User: The target is a bacterial CBS domain-containing protein.

Target sequence: MAAVREVMSETLFTVSPSTTVGEAVALMAQHRVGSMLVMDGTKLAGIFTERDTVRAISQSHDAPSHEVSSWMTQEPMTVGPDEQVEDALKTMLDNGFRHLPVVKDGEVIGIVSIRDLAG

Starting binder sequence: MKEFKKVTKESGKLLKLVLEIMDIEPEYEELENGEVERPPEKEDDFGILGAEMKDGTFLILVTEEISPEDYEEFVEKVKEEQ

The two are predicted to dock like this:
């Protein structure tokens, strides 16, 4: 059975809490990723996803100018690199998360998406 | 009854980018002939329908699951608002 480190993306794309929804989506499209890690300095403040963008647009006329911090998942649940893919998938499904940061020794080292784990 | 929403052209453009990111075929098209594209079936926690209106705004539906009835209602609403 595969460990999370074997399937995770090690290339991290980050934004600040004050980055706008529009800016974050442009970066996601440019890098072809479905989420941005929201970093406040060295601290993982949240995760902002394509799903958060859909929700923001559906709920607010001026969503593109809103800060990602207003729509992101704050203090997101994380997994370790040695955890099993099946367990990580269960965590994501049980909690409705489609993206999960991978943390080792307090440091974000990767990210997994439900599409990466469901094959 | 699910709530259909009209969003700005700016928001609709971002939604098109998001749909490309989600590996979903764009569901937006110009409704010059009144047709709305049906999204491909997918295993996600929500579905979305969208149509670009002639004035540049978008009509959208975001919900946990798109039923055939939702699709039919969406098409009728698009035609009604043209």
């Amino acid at each position: 059975m595969a460990a999370v480190r074997e399937v995770m993306s090690e290339t991290l794309f980050t934004v600040s809490p004050s980055t706008t929804v529009g800016e974050a989506v442009a970066l996601m499209a440019q890098h072809r990723v479905g989420s941005m890690l929201v970093m406040d300095g060295t601290k993982l403040a949240g995760i902002f996803t394509e799903r958060d963008t859909v929700r923001a647009i559906s709920q607010s006329h001026d969503a593109p100018s809103h800060e990602v911090s207003s729509w992101m998942t704050q203090e997101p649940m994380t997994v370790g690199p040695d955890e099993q893919v099946e367990d990580a998938l269960k965590t994501m499904l049980d909690n409705g998360f489609r993206h999960l940061p991978v943390v080792k020794d307090g440091e974000v080292i990767g990210i997994v998406s439900i599409r990466d784990l469901a094959g | 009854m699910k709530e259909f929403k009209k969003v700005t052209k700016e928001s609709g453009k971002l939604l098109k980018l998001v749909l490309e990111i989600m590996d979903i075929e764009p569901e937006y098209e110009e409704l010059e002939n009144g047709e709305v594209e049906r999204p491909p079936e997918k295993e996600d926690d929500f579905g979305i329908l969208g149509a670009e209106m002639k004035d540049g705004t978008f009509l959208i539906l975001v919900t946990e699951e798109i039923s055939p009835e939702d699709y039919e209602e969406f098409v009728e609403k698009v035609k009604e608002e043209q």

All structures and binding effects here are predictions from modelled interfaces, not measurements.

Tell me plainly whether changing the binder's glutamate 10 to aspartate and isoleucine 60 to methionine helps or harms binding.

Expert: It is predicted to harm. In the parent sequence, helix residue Glu10 rests on target Pro64, and strand residue Ile60 grazes target Ile57 and Ser58. The variant has no reliable pose, so neither replacement can be singled out.

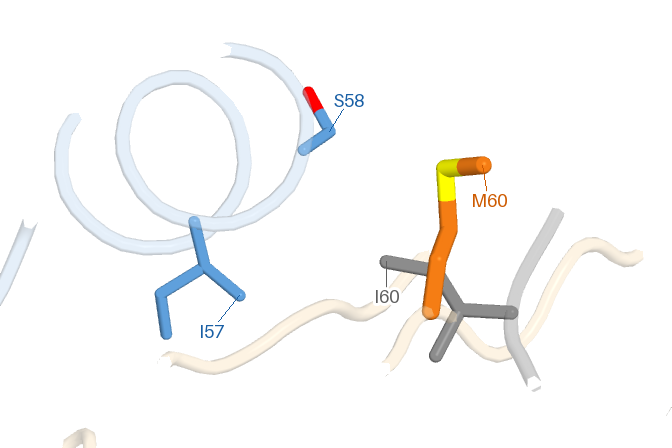
Isoleucine 60 to methionine near target Ile57 and Ser58, overlaid on the parent pose, with the old side chain gray, the new one orange and the target blue. Dashes in these pictures mark polar contacts in a single prediction; the text goes by what most predictions agree on, which may be fewer bonds.

User: What follows from lysine 5 to isoleucine, leucine 17 to glycine and aspartate 44 to glutamate?

Expert: Decline, as modelled. Binder Lys5 ordinarily touches target Ser58, Leu17 covers target Val25 and Ala29, and Asp44 skims target Arg98 and Arg115. No dependable pose emerges. Glycine removes a hydrophobic side chain and tends to loosen helices, making it a plausible culprit.

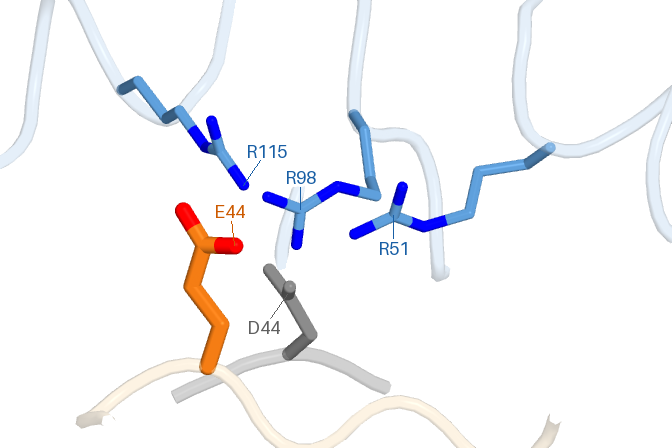
Aspartate 44 to glutamate, overlaid on the parent pose, with target Arg51, Arg98 and Arg115.

User: Is leucine 14 to glutamate with isoleucine 24 to threonine worth synthesizing for tighter binding?

Expert: No, it is expected to bind worse, and its placement is uncertain. The binder's Leu14 sits against target Gly22, Val25 and Pro64, a nonpolar patch likely to disfavor a charge. Loop residue Ile24 has no stable target contact to lose.

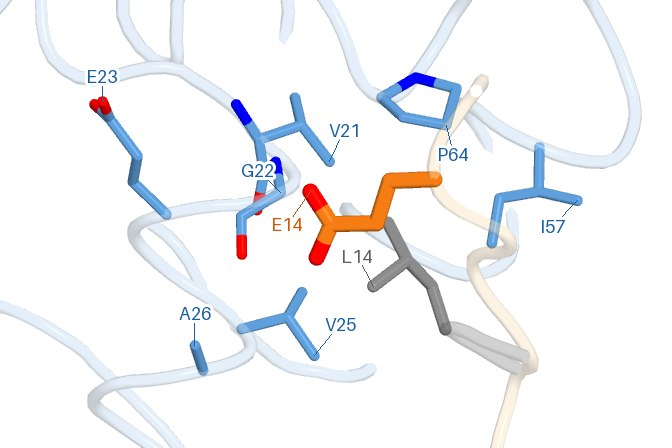
Leucine 14 to glutamate, overlaid on the parent pose, among target Gly22, Val25, Ile57 and Pro64.

User: Should glutamate 37 to phenylalanine be considered a downgrade?

Expert: No, a predicted upgrade, and it becomes the parent sequence. Neither side chain at this strand position steadily touches the target. Elsewhere, binder Val62 gains contact with target Ser58, while binder Val18 loses target Val25. These shifts do not clearly explain the gain.

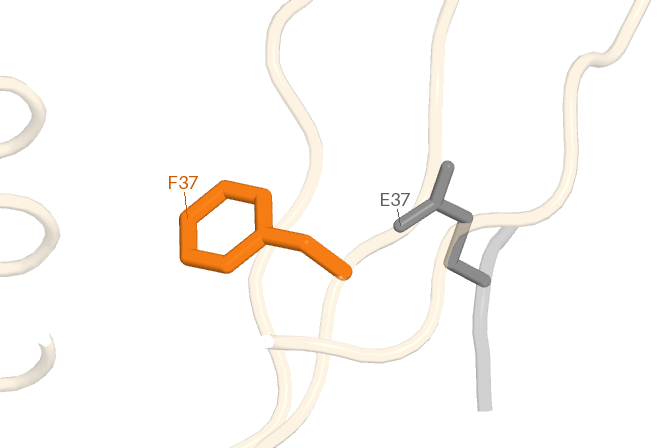
Glutamate 37 to phenylalanine, with the old binder overlaid on the new pose and no target residue near enough to draw.

User: Does isoleucine 21 to glutamine with phenylalanine 46 to tryptophan help or harm?

Expert: It harms predicted binding. Binder Ile21 contacts target Met28 and Ala29 and makes a backbone hydrogen bond to target Arg115; glutamine keeps only Ala29. In the loop, Trp46 adds target Glu50 to phenylalanine's partners, Arg51 and Val54. Binder Ser11 and Leu15 gain contacts with target His61 and Val54, respectively, but binder Leu17 leaves target Val25. Weaker hydrophobic packing along the helix may outweigh the additions.

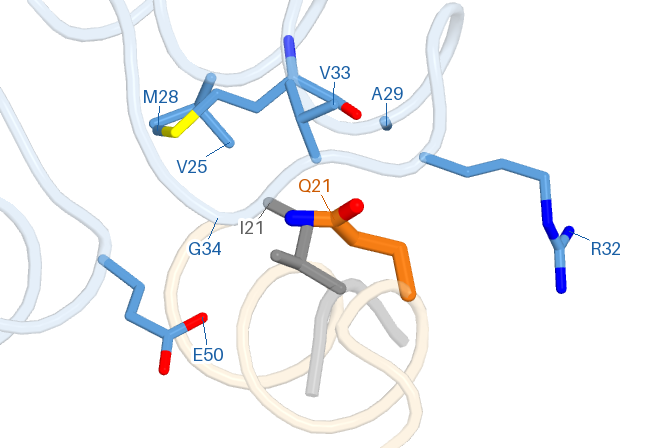
Isoleucine 21 to glutamine beside target Val25, Met28 and Ala29.

User: How would you sum up isoleucine 21 to tryptophan with aspartate 23 to glutamate?

Expert: A steep predicted decline, with no trustworthy pose. Tryptophan may be too bulky for the place binder Ile21 occupies against target Met28 and Ala29. Loop residue Asp23 only brushes target Arg115, though its replacement could also contribute.

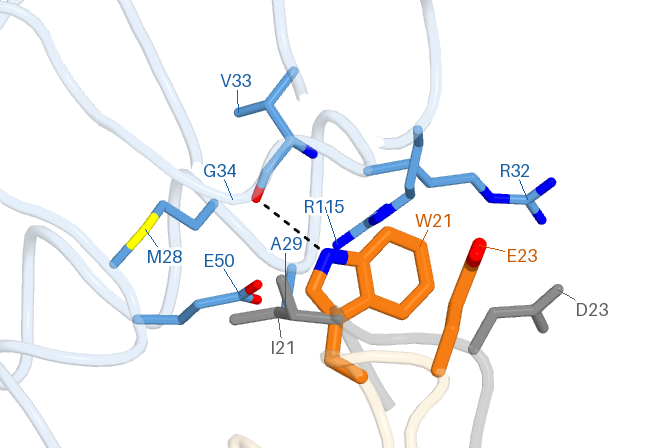
Isoleucine 21 to tryptophan and aspartate 23 to glutamate, near target Met28, Ala29 and Arg115.

User: Would glutamate 10 to aspartate with methionine 22 to phenylalanine be worth making?

Expert: No, it is predicted to bind far worse. The parent's Glu10 lies against target Pro64 and its Met22 against target Glu50, while the variant cannot be placed reliably. A rigid ring may fit less well than flexible methionine, but aspartate is also shorter than glutamate and less suited to helices.

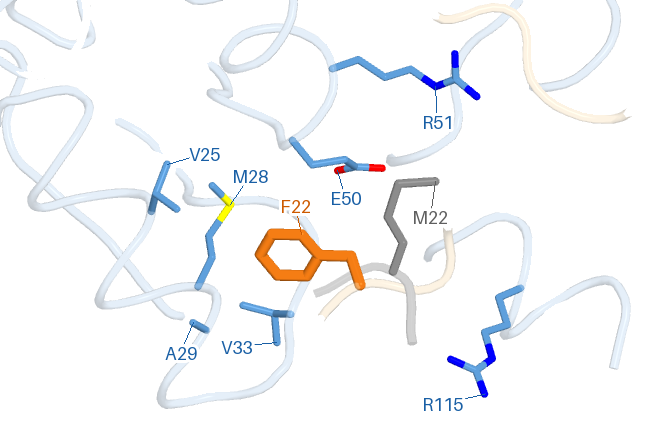
Methionine 22 to phenylalanine near target Glu50, Arg51 and Arg115.

User: Is leucine 14 to tryptophan a step down from the parent sequence?

Expert: Yes, a large computed downgrade. This replacement alone leaves no convincing pose. Together with the glutamate variant, it suggests that target Gly22, Val25 and Pro64 require a side chain that is both nonpolar and moderate in size.

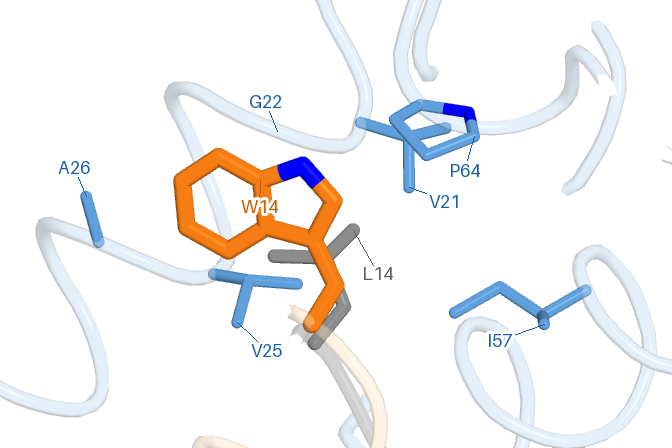
Leucine 14 to tryptophan among target Gly22, Val25 and Pro64.

User: Plainly, does glutamate 43 to alanine help or harm?

Expert: Neither, really, in the predictions. This binder loop position makes no lasting target contact with either side chain, so the charge seems dispensable here. The parent sequence stays.

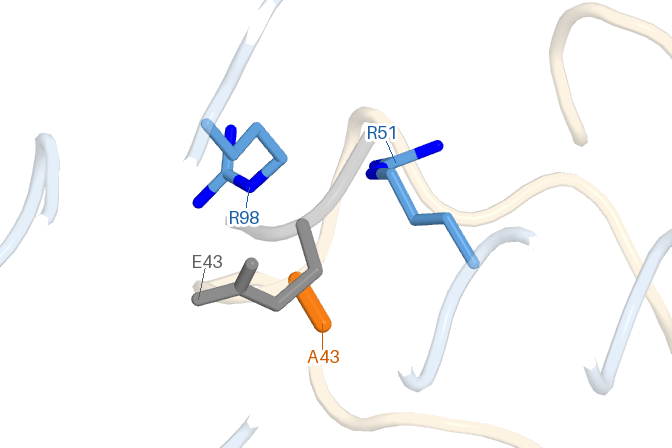
Glutamate 43 to alanine, with target Arg51 and Arg98.

User: Give me a verdict on lysine 5 to arginine with glycine 47 to alanine.

Expert: Improvement, as predicted, and both replacements carry forward. Binder Arg5 keeps lysine's hydrogen bond to the backbone of target Ser58, while its packing moves from Ser58 to Gln59. Binder Val7 and Thr8 now meet target His61, with Thr8 forming a backbone-to-backbone hydrogen bond. Strand position 47 has no steady target contact either way. Arginine's reach may settle this edge, or alanine may stiffen the fold.

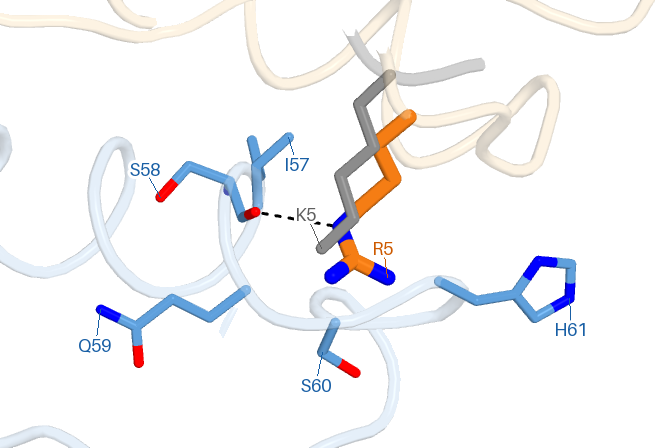
Lysine 5 to arginine beside target Ser58, Gln59 and His61.

User: Does a variant with lysine 6 to leucine, proline 39 to alanine and glutamate 41 to lysine merit synthesis?

Expert: Yes, likely: predicted binding is far better, making this the new parent sequence. Binder Lys6 only grazes target His61, whereas Leu6 hydrogen-bonds to it through the backbone. Strand position 39 and loop position 41 make no steady target contact before or after.

Binder Leu15 gains target Ile57, and binder Glu43 forms a salt bridge with target Arg98. Meanwhile, target Arg51 loses its salt bridge to binder Asp44 and its contact with binder Phe46. The loop may be rearranging, but no single replacement can take the credit.

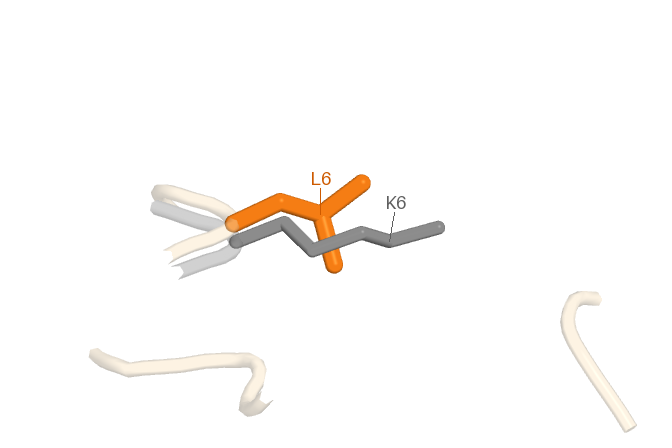
Lysine 6 to leucine, with no target residue near enough to draw.

User: Would aspartate 44 to glutamate on its own count as a downgrade?

Expert: No, essentially a lateral move in the model, and it is not kept. Binder Asp44 now has no stable target partner, and the longer glutamate merely skims target Arg98.

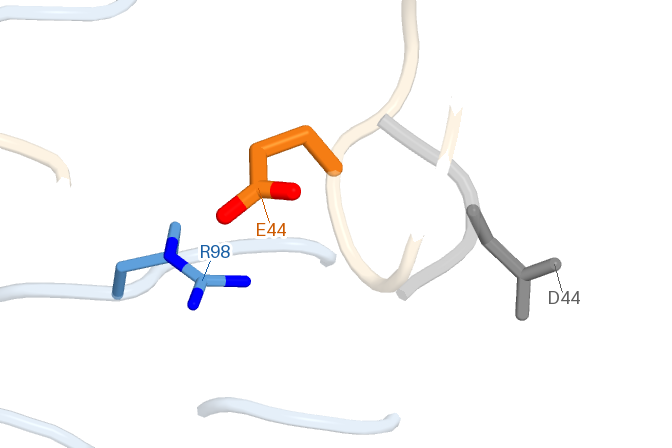
Aspartate 44 to glutamate near target Arg98, with the old binder overlaid on the new pose.

User: Is binding helped or harmed by isoleucine 21 to threonine with methionine 22 to proline?

Expert: Harmed badly, by prediction. Binder position 21 trades target Met28 and Ala29 for packing and a hydrogen bond with Glu50. Position 22 leaves target Glu50 for Arg32 and a backbone hydrogen bond to Arg115.

Although binder Ile48 gains target Val54, binder Asp23 comes close to the like-charged target Glu50, and binder residues 6 to 8 all lose target His61. Proline may distort the helix end while threonine weakens its hydrophobic grip.

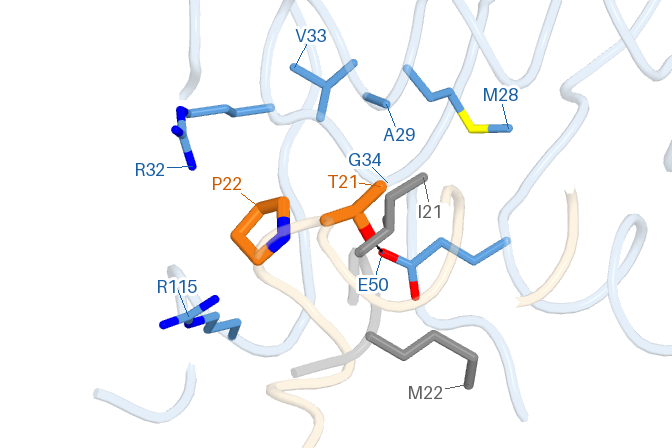
Isoleucine 21 to threonine and methionine 22 to proline, near target Met28, Ala29, Arg32, Glu50 and Arg115.

User: What is the consequence of leucine 6 to lysine?

Expert: None, as modelled, so leucine stays. The backbone hydrogen bond to target His61 fades to a light touch, while binder Asp23 gains a salt bridge with target Arg115. Since this undoes one of the three joint replacements, their gain probably owes more to Ala39, Lys41 or both.

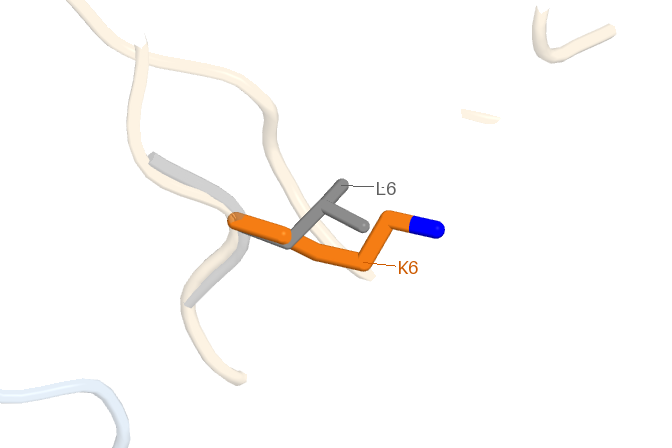
Leucine 6 to lysine, with no target residue in drawing range.

User: Is leucine 6 to tyrosine worth synthesizing?

Expert: Probably not; predicted binding looks unchanged. Tyrosine also reduces the hydrogen bond with target His61 to a marginal contact. Aliphatic, charged and aromatic side chains fare alike here, suggesting that the target makes little use of this side chain.

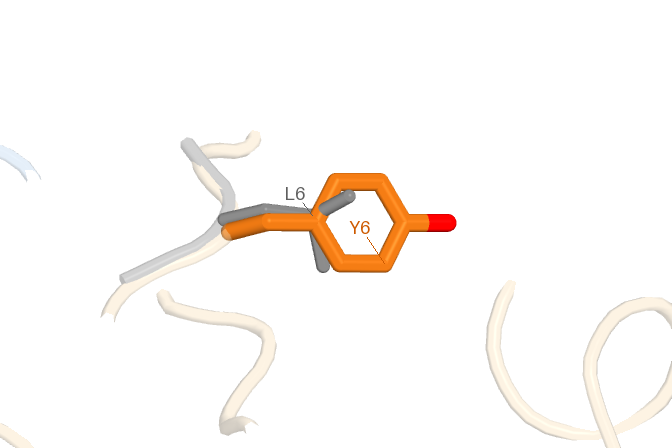
Leucine 6 to tyrosine, with no target residue close enough to show.

User: Should we regard aspartate 44 to glutamate with threonine 63 to alanine as a downgrade?

Expert: No, a predicted sideways move, leaving the parent sequence in place. Binder Glu44 brushes target Arg51, where aspartate has no steady contact, and strand position 63 stays unengaged. A salt bridge appears between binder Asp23 and target Arg115, without evident benefit.

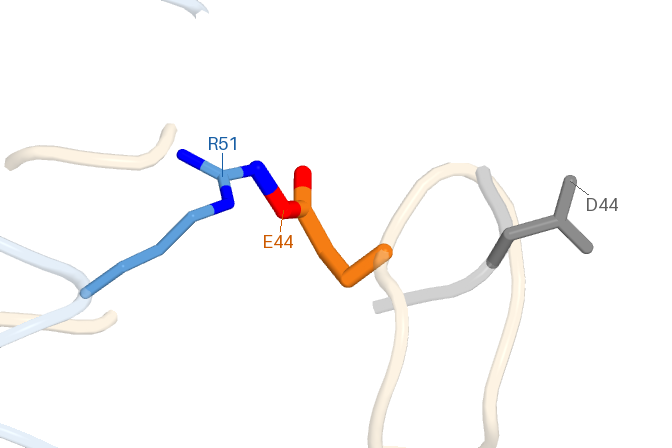
Aspartate 44 to glutamate near target Arg51, with the old binder overlaid on the new pose.

User: Do leucine 6 to arginine, leucine 17 to alanine and valine 18 to aspartate help or harm?

Expert: They harm predicted binding severely. Binder Ala17 gives up leucine's contacts with target Val25 and Ala29. Binder Asp18 loses target Val25 and Thr53, keeping only Glu50, another acid. Arg6 scarcely reaches target His61, and the salt bridge from binder Glu43 to target Arg98 disappears. Given the tolerance at position 6, the two helix replacements are the likelier cause.

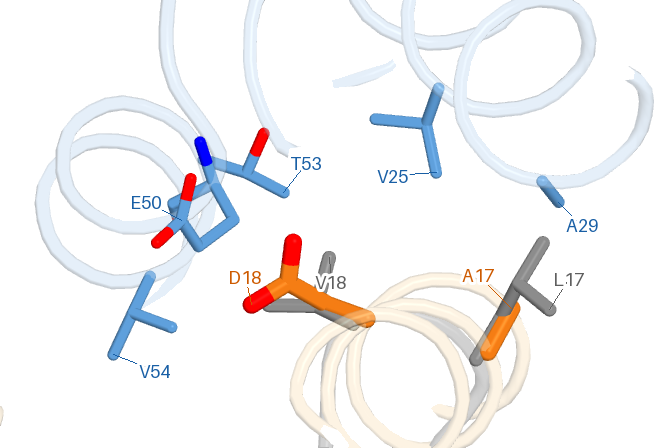
Valine 18 to aspartate and leucine 17 to alanine, facing target Val25, Ala29, Glu50 and Thr53.

User: Which design comes out best, and what does this target want from a binder?

Expert: The best combines lysine 5 to arginine, lysine 6 to leucine, glutamate 37 to phenylalanine, proline 39 to alanine, glutamate 41 to lysine and glycine 47 to alanine. It is predicted to bind far better than the start, with a confidently modelled interface.

Final binder sequence: MKEFRLVTKESGKLLKLVLEIMDIEPEYEELENGEVFRAPKKEDDFAILGAEMKDGTFLILVTEEISPEDYEEFVEKVKEEQ

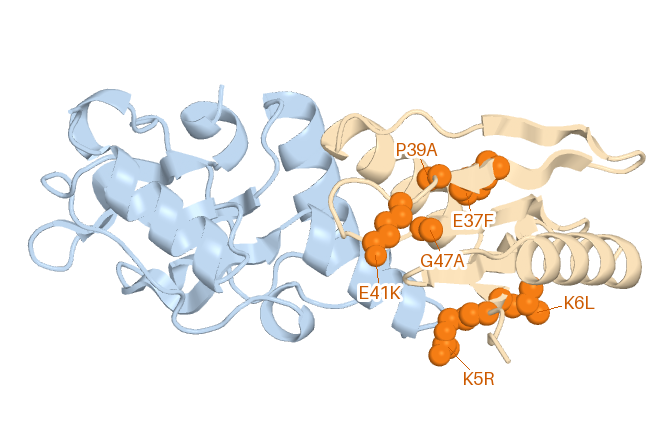
The final complex, with the target pale blue, the binder pale orange and side chains differing from the start as orange spheres.

The predictions favor a helix face of medium-sized hydrophobic side chains. Binder Leu14 sits among target Val21, Gly22, Val25, Thr53, Ile57 and Pro64, while binder Leu17, Val18, Ile21 and Met22 extend across target Val25, Met28, Ala29 and Glu50. Binder Leu15, Phe46, Ile60 and Val62 cover the neighboring target Val54 and Ile57.

Polar contacts border this core. Binder Arg5 hydrogen-bonds to the backbone of target Ser58, and binder Thr8 and Ser11 to that of His61. The acidic binder residues Glu43 and Asp45 pair with target Arg98 and Arg51, although extra salt bridges do not reliably improve predicted binding.

The predictions tolerate variety at binder position 6 and either acid at 44, and can reward replacements away from the interface, as at 37. They argue against bulky rings, charges, polar or very small side chains, and proline on the helix's hydrophobic face, although only tryptophan at 14 is tested there in isolation.